# Designing an antibody Fv against the toxin RelE

The site on the bacterial addiction module toxin RelE is a mostly helical surface where aromatic and aliphatic side chains lie among charged ones. A binder has to cover the nonpolar parts while paying for any polar group it strips of water. All structures and binding effects described here are predicted in silico, not measured.

Target sequence: MENVYKVELTRKARRNLNKIPQRITDNFWIWVEDVEMSGVRVARKTKSYHDEPLQGKRFGQRSIRLNQSYRAFYREKNNGVVELIEVLEINKHDY

Starting Fv: VH: QVQLVQSGAEVKKPGASVKVSCKASGYTDDLSAISWVRQAPGQGLEWMGWILLGIGHTSYNQKLQGRVTMTTDTSTSTAYMELRSLRSDDTAVYYCARSVNEVRPIYAYWGQGTLVTVSS VL: DIVMTQSPDSLAVSLGERATINCKSSQSLSHSNDGRNYLTWYQQKPGQPPKLLIYWGSTRASGVPDRFSGSGSGTDFTLTISSLQAEDVAVYYCQSARVLQQTFGQGTKLEIK

Predicted starting complex, target first:
Amino acid sequence: MENVYKVELTRKARRNLNKIPQRITDNFWIWVEDVEMSGVRVARKTKSYHDEPLQGKRFGQRSIRLNQSYRAFYREKNNGVVELIEVLEINKHDY
Amino acid sequence: QVQLVQSGAEVKKPGASVKVSCKASGYTDDLSAISWVRQAPGQGLEWMGWILLGIGHTSYNQKLQGRVTMTTDTSTSTAYMELRSLRSDDTAVYYCARSVNEVRPIYAYWGQGTLVTVSS
Amino acid sequence: DIVMTQSPDSLAVSLGERATINCKSSQSLSHSNDGRNYLTWYQQKPGQPPKLLIYWGSTRASGVPDRFSGSGSGTDFTLTISSLQAEDVAVYYCQSARVLQQTFGQGTKLEIK
Repeated sequence: MENVYKVELTRKARRNLNKIPQRITDNFWIWVEDVEMSGVRVARKTKSYHDEPLQGKRFGQRSIRLNQSYRAFYREKNNGVVELIEVLEINKHDY
Repeated sequence: QVQLVQSGAEVKKPGASVKVSCKASGYTDDLSAISWVRQAPGQGLEWMGWILLGIGHTSYNQKLQGRVTMTTDTSTSTAYMELRSLRSDDTAVYYCARSVNEVRPIYAYWGQGTLVTVSS
Repeated sequence: DIVMTQSPDSLAVSLGERATINCKSSQSLSHSNDGRNYLTWYQQKPGQPPKLLIYWGSTRASGVPDRFSGSGSGTDFTLTISSLQAEDVAVYYCQSARVLQQTFGQGTKLEIK
């Protein structure tokens, strides 16, 4: 699988980021920085991101942890892009 | 082809505000950073802050916190930098600079510069 | 805040000779998982905006001649011009390329001896 360096955001992800505390969006931009520097496959090696594949309705997507409560959801598209789908606050019930 | 065109030179009195514009032509609203950088006469470059064109997220140099505001108008692909409570040591050439569709601060494109003179 | 310190403040080098400019950061700019660094070099000639020269610590930007190279890691970085040309007279700046910390060095003036 080829490493991917380019990040794009959906309109929904952009709206999410505008409503989230700055300390959380700072962590998101640090992750984007890592992807743009080294590619998403290398960024996955950073354990604190907890990058993991998803199941069920999100099959084909992955998530990263921005802190205890916030997750970013993304996929790799066939055109060589990491597409950020949304950024959400996850409470314990939504596990 | 990306081109950044800035507004014209300004002369201001101490205590006033200035708002410099930077229009990006020939490019999309993709995720890209615009930085504002100033250079006083005979001095080096001073990073002022950056704004992401796609979402309007900002981060400012702490030395300027409280006096600077950066905004965007995505419909016209224009970024703005406003500096308030001007002092004579704010006299400088102000540049906008843009990354190429990425968040990393790798600025391949620079505006022509806007001279702001602050004098009594 | 990250501090970026360049040395020397100025230097004069004969045409065709090697010029070396150093940049030191107060925090590591190295990425642990590859050989790339969060460091950018710019060239600025009088009356002009800065021009992107080197990014990721060692990658030449489009159109930059092969005589320009960047090296180093951690906190210590070097810009080298292997055979100085008259057109290379400029002020050179390093910059931290961290998304949250984008400080410039104070600049290094390069002249022909």

Binder residues are marked VH or VL, and unmarked residues belong to the target. Numbering runs sequentially along each chain. Each design is built on and compared with the baseline, the best design up to that point.

## 1. VH N101->Q and VH R104->L

In CDR-H3, VH N101 grazes K6, while VH R104 forms a salt bridge and backbone hydrogen bonds with E36. When it comes to VH N101->Q and VH R104->L, predicted binding gets much better, and this design becomes the baseline.

The glutamine only brushes E36. The leucine keeps a backbone hydrogen bond to E36 and lies against both E36 and M37, while VH D29 and VH E102 gain salt bridges to K6. Nonpolar cover for the methionine may be worth more than the lost ion pair, though neither change is tested alone.

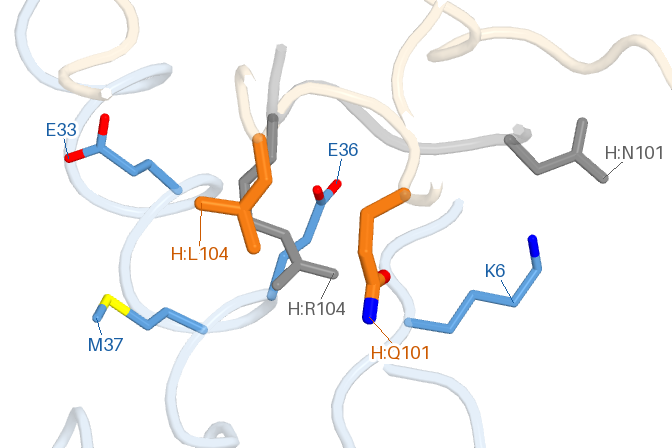
VH R104->L and VH N101->Q near K6, E33, E36 and M37, with old side chains gray, new ones orange and target residues blue. Only one of the repeated predictions is pictured each time, with dashes for its possible hydrogen bonds; a bond that most other predictions lack is treated as absent in the text.

## 2. VH L52->Y

VH L52, in CDR-H2, rests against W29. If the binder undergoes VH L52->Y, the complex is predicted to form less readily, so the baseline stays.

The tyrosine still meets W29, but CDR-H1 loses its salt bridges to K6 and R14 and its contact with V7, as other contacts appear nearby. The larger ring may be nudging the neighboring loops out of place.

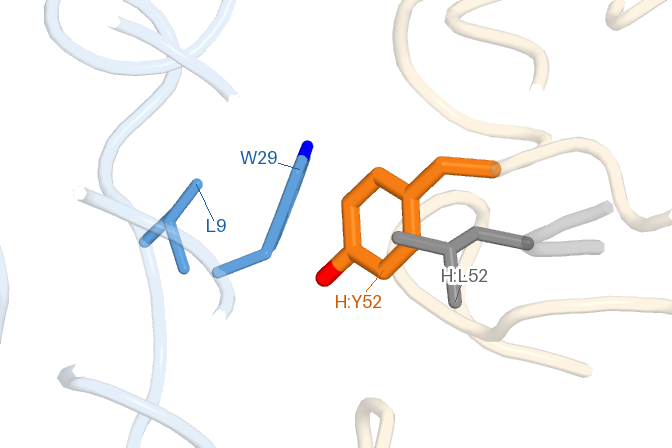
VH L52->Y beside L9 and W29.

## 3. VH L104->Y

VH L104 covers E36 and M37. When VH L104->Y is introduced into the baseline, modelled binding is weakened, and the leucine is kept.

The tyrosine preserves the backbone hydrogen bond to E36 but lies against E33 and M37. A compact aliphatic group perhaps fits here better than a long, polar-tipped ring.

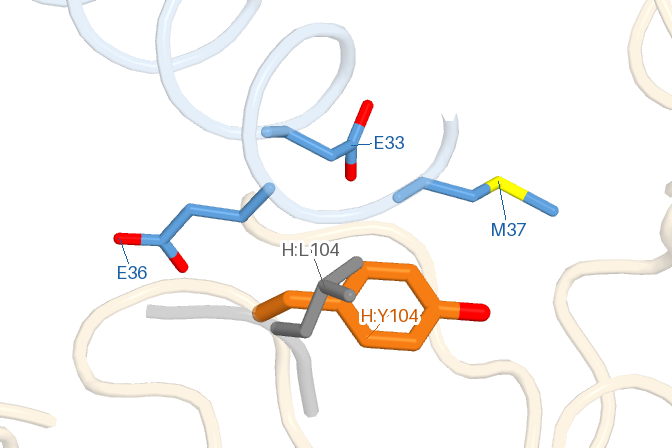
VH L104->Y with E33, E36 and M37.

## 4. VH L31->N and VL V99->S

VH L31, in CDR-H1, touches V7, L9 and W29. VL V99, in CDR-L3, touches W29 and E33 and hydrogen-bonds to E33 through its backbone. With VH L31->N and VL V99->S, predicted binding gets much worse, and both changes are dropped.

No reliable bound arrangement emerges, so the new contacts are unknown. Both changes put polar groups where nonpolar ones flanked W29, a plausible cost that cannot be divided between them.

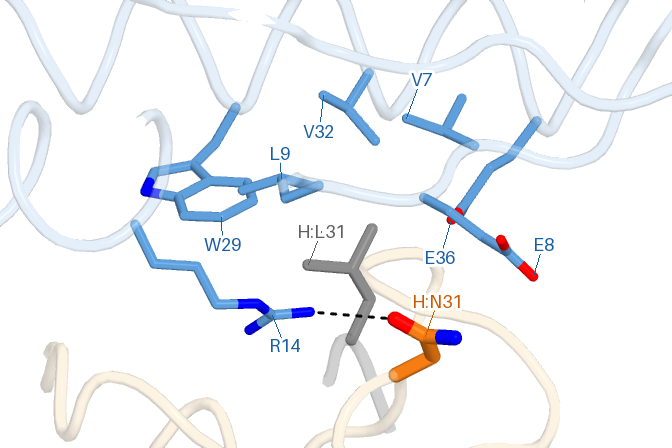
VH L31->N amid V7, L9, R14, W29 and V32.

## 5. VL A97->P and VL R98->Q

VL A97 grazes E33, and VL R98 forms a salt bridge with it. If the binder takes on VL A97->P and VL R98->Q, the complex is expected to form less readily. The baseline is unchanged.

Both new residues only skim E33, and VL R36 loses its packing against M37. The cause could be the missing charge, a proline constraining CDR-L3, or both.

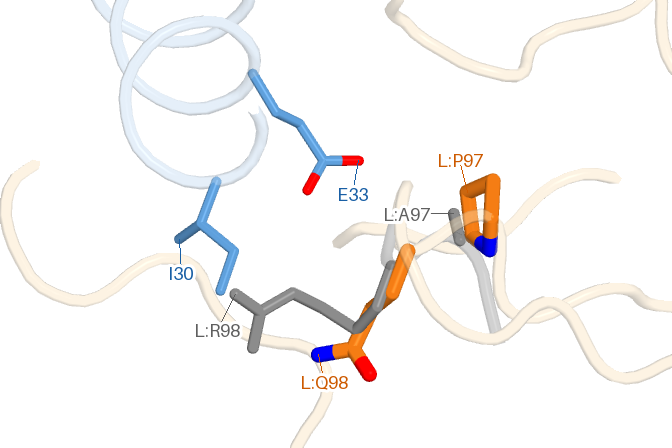
VL R98->Q and VL A97->P near I30 and E33.

## 6. VL L100->F

VL L100 sits against D26 and I30. When VL L100->F enters the baseline, predicted binding is improved, and the change is carried forward.

The phenylalanine keeps both contacts and also reaches W29. Its broad nonpolar face probably covers this stretch of helix more fully, enough to outweigh losses elsewhere, including the salt bridge from VH D29 to K6.

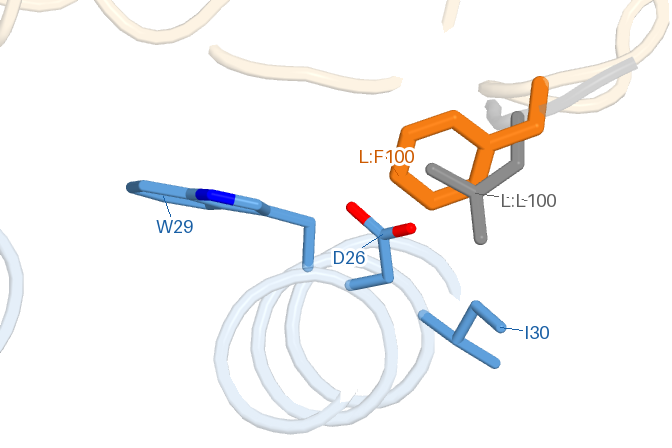
VL L100->F against D26, W29 and I30.

## 7. VH A33->M and VH E102->L

VH A33 has no lasting contact with the target. VH E102 makes a backbone hydrogen bond to E36, but its negative charge lies close to that residue's own. For VH A33->M and VH E102->L, computed binding gets better, making this the new baseline.

The leucine retains the hydrogen bond and settles against V7 and V32, while the methionine stays off the target. Trading charge repulsion for hydrophobic contact is the likely benefit, although an indirect effect of the methionine cannot be excluded.

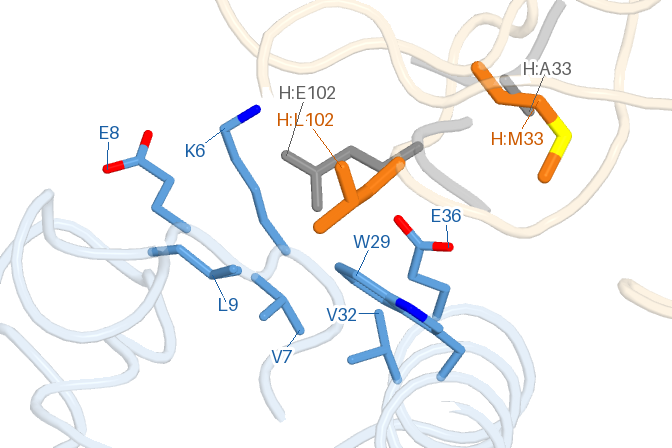
VH E102->L and VH A33->M near V7, L9, W29, V32 and E36.

## 8. VL V99->P

VL V99 lies against E33 and hydrogen-bonds to it through the backbone. If the binder undergoes VL V99->P, the complex is predicted to form far less readily, so the valine stays.

Proline still touches E33, but the hydrogen bond is gone, as are the salt bridge from VL R98 and the contact of VL F100 with D26. Proline has no amide hydrogen to donate and restricts the backbone, which probably unsettles the loop's hold on the helix.

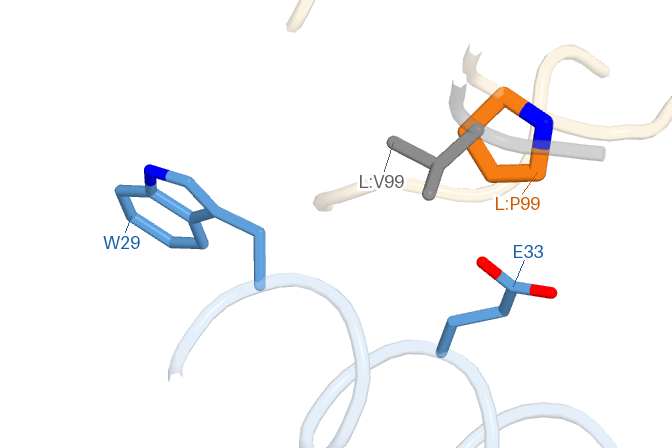
VL V99->P beside W29 and E33.

## 9. VH D30->N and VH I55->L

VH D30 forms a salt bridge with R14, and VH I55 contacts R14, L17 and W29. When VH D30->N and VH I55->L are introduced, predicted binding is left essentially unchanged, and the baseline stands.

The asparagine only grazes R14, though the VH D29 backbone picks up a hydrogen bond to it. The leucine trades L17 for N18. These exchanges may roughly cancel, suggesting that the salt bridge is replaceable.

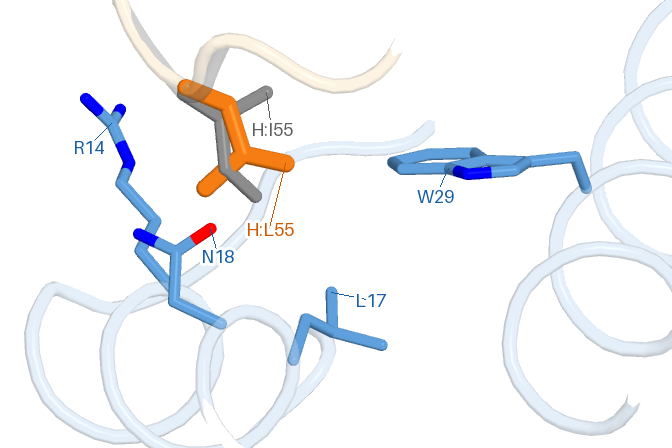
VH I55->L among R14, L17, N18 and W29.

## 10. VH L102->I

VH L102 contacts V7 and V32. When it comes to VH L102->I, modelled binding stays about where it was, and the leucine is retained.

The isoleucine keeps V7 and the backbone hydrogen bond to E36, and touches W29 instead of V32. Either isomer seems able to fill this nonpolar patch.

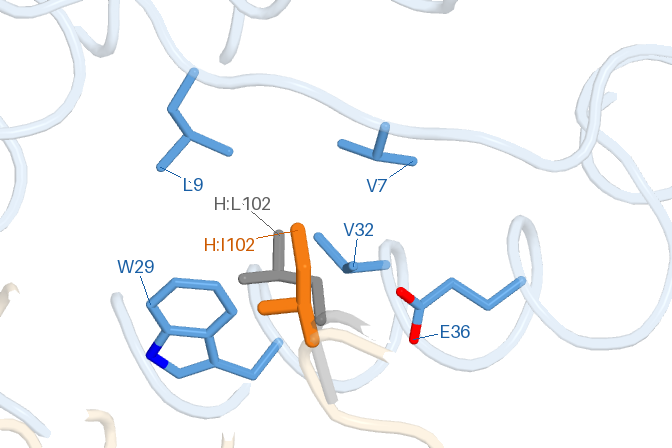
VH L102->I with V7, L9, W29, V32 and E36.

## 11. VH W50->E and VL F100->H

VH W50 brushes W29, while VL F100 spans D26, W29 and I30. If the binder undergoes VH W50->E and VL F100->H, the complex is expected to form much less readily. Neither change is kept.

The glutamate makes no lasting target contact, and VH H57 loses its hold on N18 and W29. The histidine touches the same residues as the phenylalanine and even hydrogen-bonds to the D26 backbone. More polar surroundings for W29 could be the cost, or removing the bulky tryptophan may deprive CDR-H2 of support.

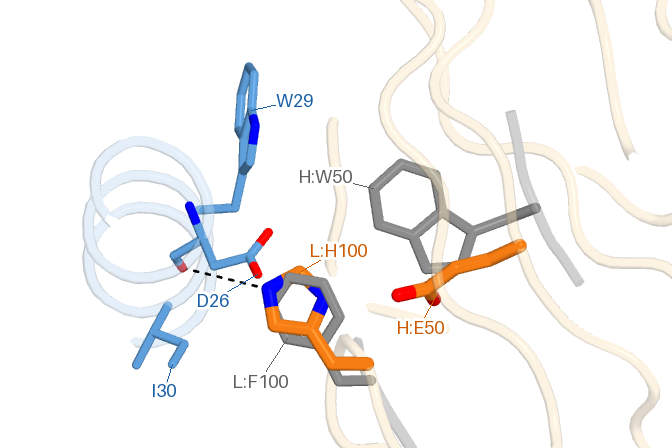
VL F100->H and VH W50->E around D26, W29 and I30.

## 12. VL R36->K and VL Y38->F

In CDR-L1, VL R36 touches M37 and hydrogen-bonds to its backbone, while VL Y38 lies against E33 and M37. With VL R36->K and VL Y38->F in place, predicted binding is essentially unchanged, so the baseline remains.

Both replacements reproduce the old contacts. Lysine apparently serves as the hydrogen-bond donor, and the tyrosine hydroxyl seems dispensable.

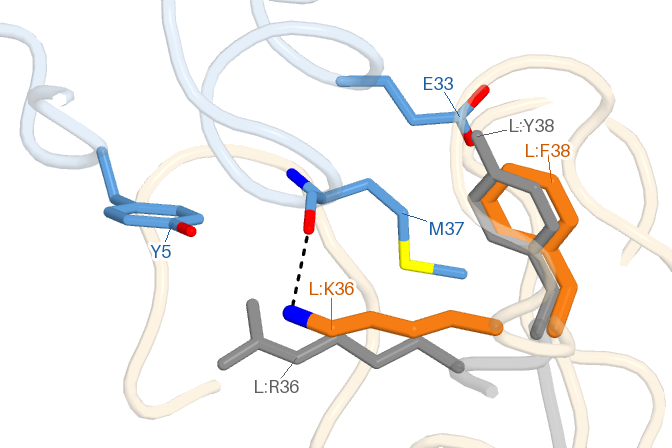
VL Y38->F and VL R36->K near Y5, E33 and M37.

## 13. VH V103->N and VL Y38->F

VH V103 contacts W29, V32 and E33, with a backbone hydrogen bond to E36. VL Y38 touches E33 and M37. For VH V103->N together with VL Y38->F, computed binding gets worse, and the pair is set aside.

The asparagine adds a hydrogen bond to the W29 backbone but loses E33, and VH L102 slips off V32. The phenylalanine keeps the tyrosine's contacts and was tolerated in design 12, so the asparagine is the likelier cause. Its new bond may not repay the cost of burying an amide.

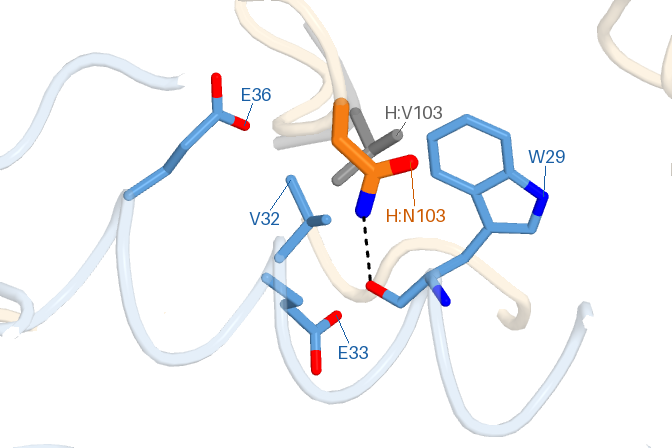
VH V103->N beside W29, V32, E33 and E36.

## 14. VH L52->I and VH V103->W

VH L52 and VH V103 both touch W29, and the valine also meets V32 and E33. If the binder undergoes VH L52->I and VH V103->W, the complex is predicted to form far less readily. The baseline holds.

The isoleucine falls out of contact with the target. The tryptophan lies against W29, V32 and E36, while VH L102 loses V32 and VH I55 loses L17. Crowding by the indole and a gap at VH 52 may both contribute.

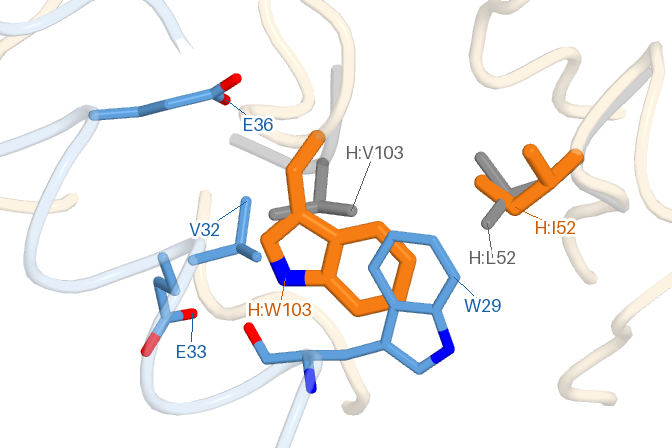
VH V103->W and VH L52->I near W29, V32, E33 and E36.

## 15. VH V103->A

VH V103 sits against W29, V32 and E33. When VH V103->A is introduced into the baseline, modelled binding is left much the same, and the valine stays.

Alanine gives up W29 but keeps V32, E33 and the backbone hydrogen bond to E36. Together with designs 13 and 14, this suggests that a small nonpolar residue is enough here.

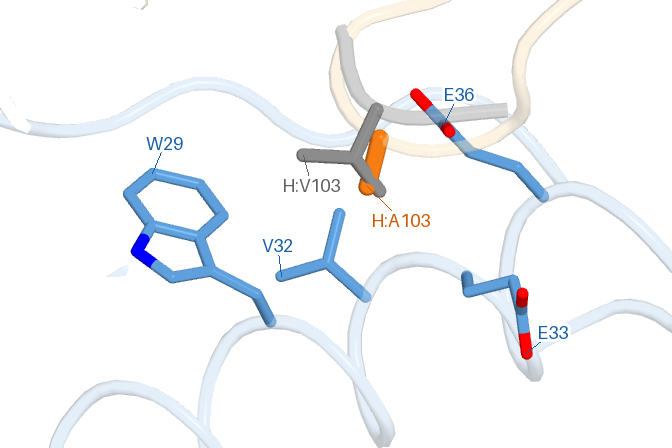
VH V103->A with W29, V32, E33 and E36.

## 16. VH D30->E and VL Y38->Q

VH D30 pairs with R14, and VL Y38 touches E33 and M37. When it comes to VH D30->E and VL Y38->Q, predicted binding stays about where it was, so neither is adopted.

The glutamate keeps the salt bridge. The glutamine touches M37 and hydrogen-bonds to E33, which loses its salt bridge to VL R98. One polar partner for E33 may be standing in for another, so the lost bridge alone need not explain designs 5 and 8.

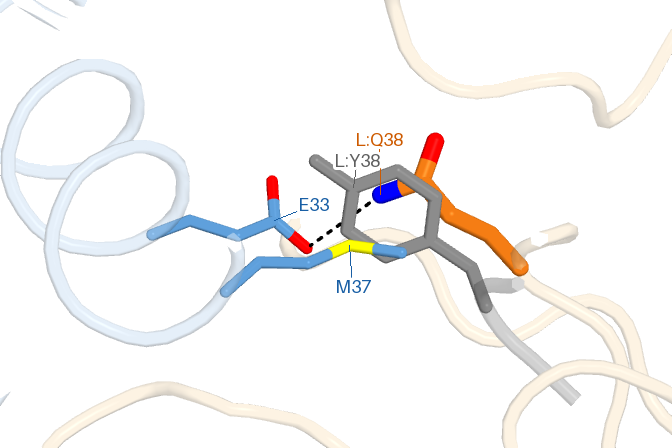
VL Y38->Q next to E33 and M37.

## 17. VL R36->K and VL V99->I

VL R36 engages M37, and VL V99 contacts E33. If the binder undergoes VL R36->K and VL V99->I, the complex is expected to form about as readily, leaving the baseline in place.

The lysine again mimics the arginine. The isoleucine preserves the backbone hydrogen bond to E33 and reaches W29, but VL F100 loses W29, so the contact may simply pass between neighbors.

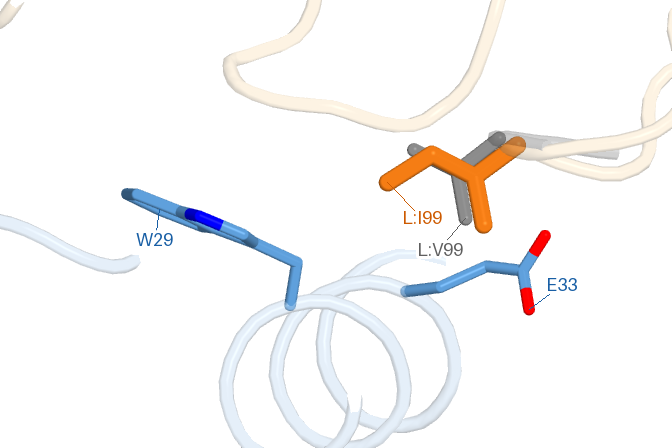
VL V99->I beside W29 and E33.

## The best design

Design 7 is the best overall, combining VH A33->M, VH N101->Q, VH E102->L, VH R104->L and VL L100->F. It is predicted to bind far better than the starting Fv, and its interface is modelled with confidence.

Final Fv: VH: QVQLVQSGAEVKKPGASVKVSCKASGYTDDLSMISWVRQAPGQGLEWMGWILLGIGHTSYNQKLQGRVTMTTDTSTSTAYMELRSLRSDDTAVYYCARSVQLVLPIYAYWGQGTLVTVSS VL: DIVMTQSPDSLAVSLGERATINCKSSQSLSHSNDGRNYLTWYQQKPGQPPKLLIYWGSTRASGVPDRFSGSGSGTDFTLTISSLQAEDVAVYYCQSARVFQQTFGQGTKLEIK

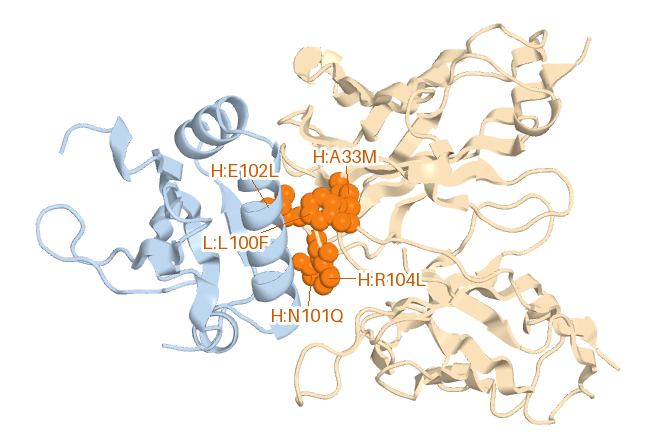
The whole final complex, with the target pale blue, the binder pale orange and side chains that differ from the start as orange spheres.

## What this target wants

The predictions favor nonpolar cover along the helix bearing W29, I30, V32 and M37 and over the neighboring V7 and L9. That means leucine or isoleucine at VH 102, valine or alanine at VH 103, leucine at VH 104 and phenylalanine at VL 100. Leucines at VH 31 and VH 52 and an aliphatic residue at VH 55 complete the patch, and VH W50 is best left in place.

Backbone hydrogen bonds from VH 102–104 to E36 and from VL 99 to E33 appear to anchor the loops, with valine or isoleucine suiting VL 99. Side-chain salt bridges seem more negotiable, and VH 30, VL 36 and VL 38 tolerate substitution in the pairs tried.

The predictions argue against proline at VL 99 and tyrosine at VH 52 or VH 104. Less directly, since these changes come in pairs, they also disfavor an acid at VH 102 beside E36, a bulky residue at VH 103, and polar replacements for the nonpolar residues around W29.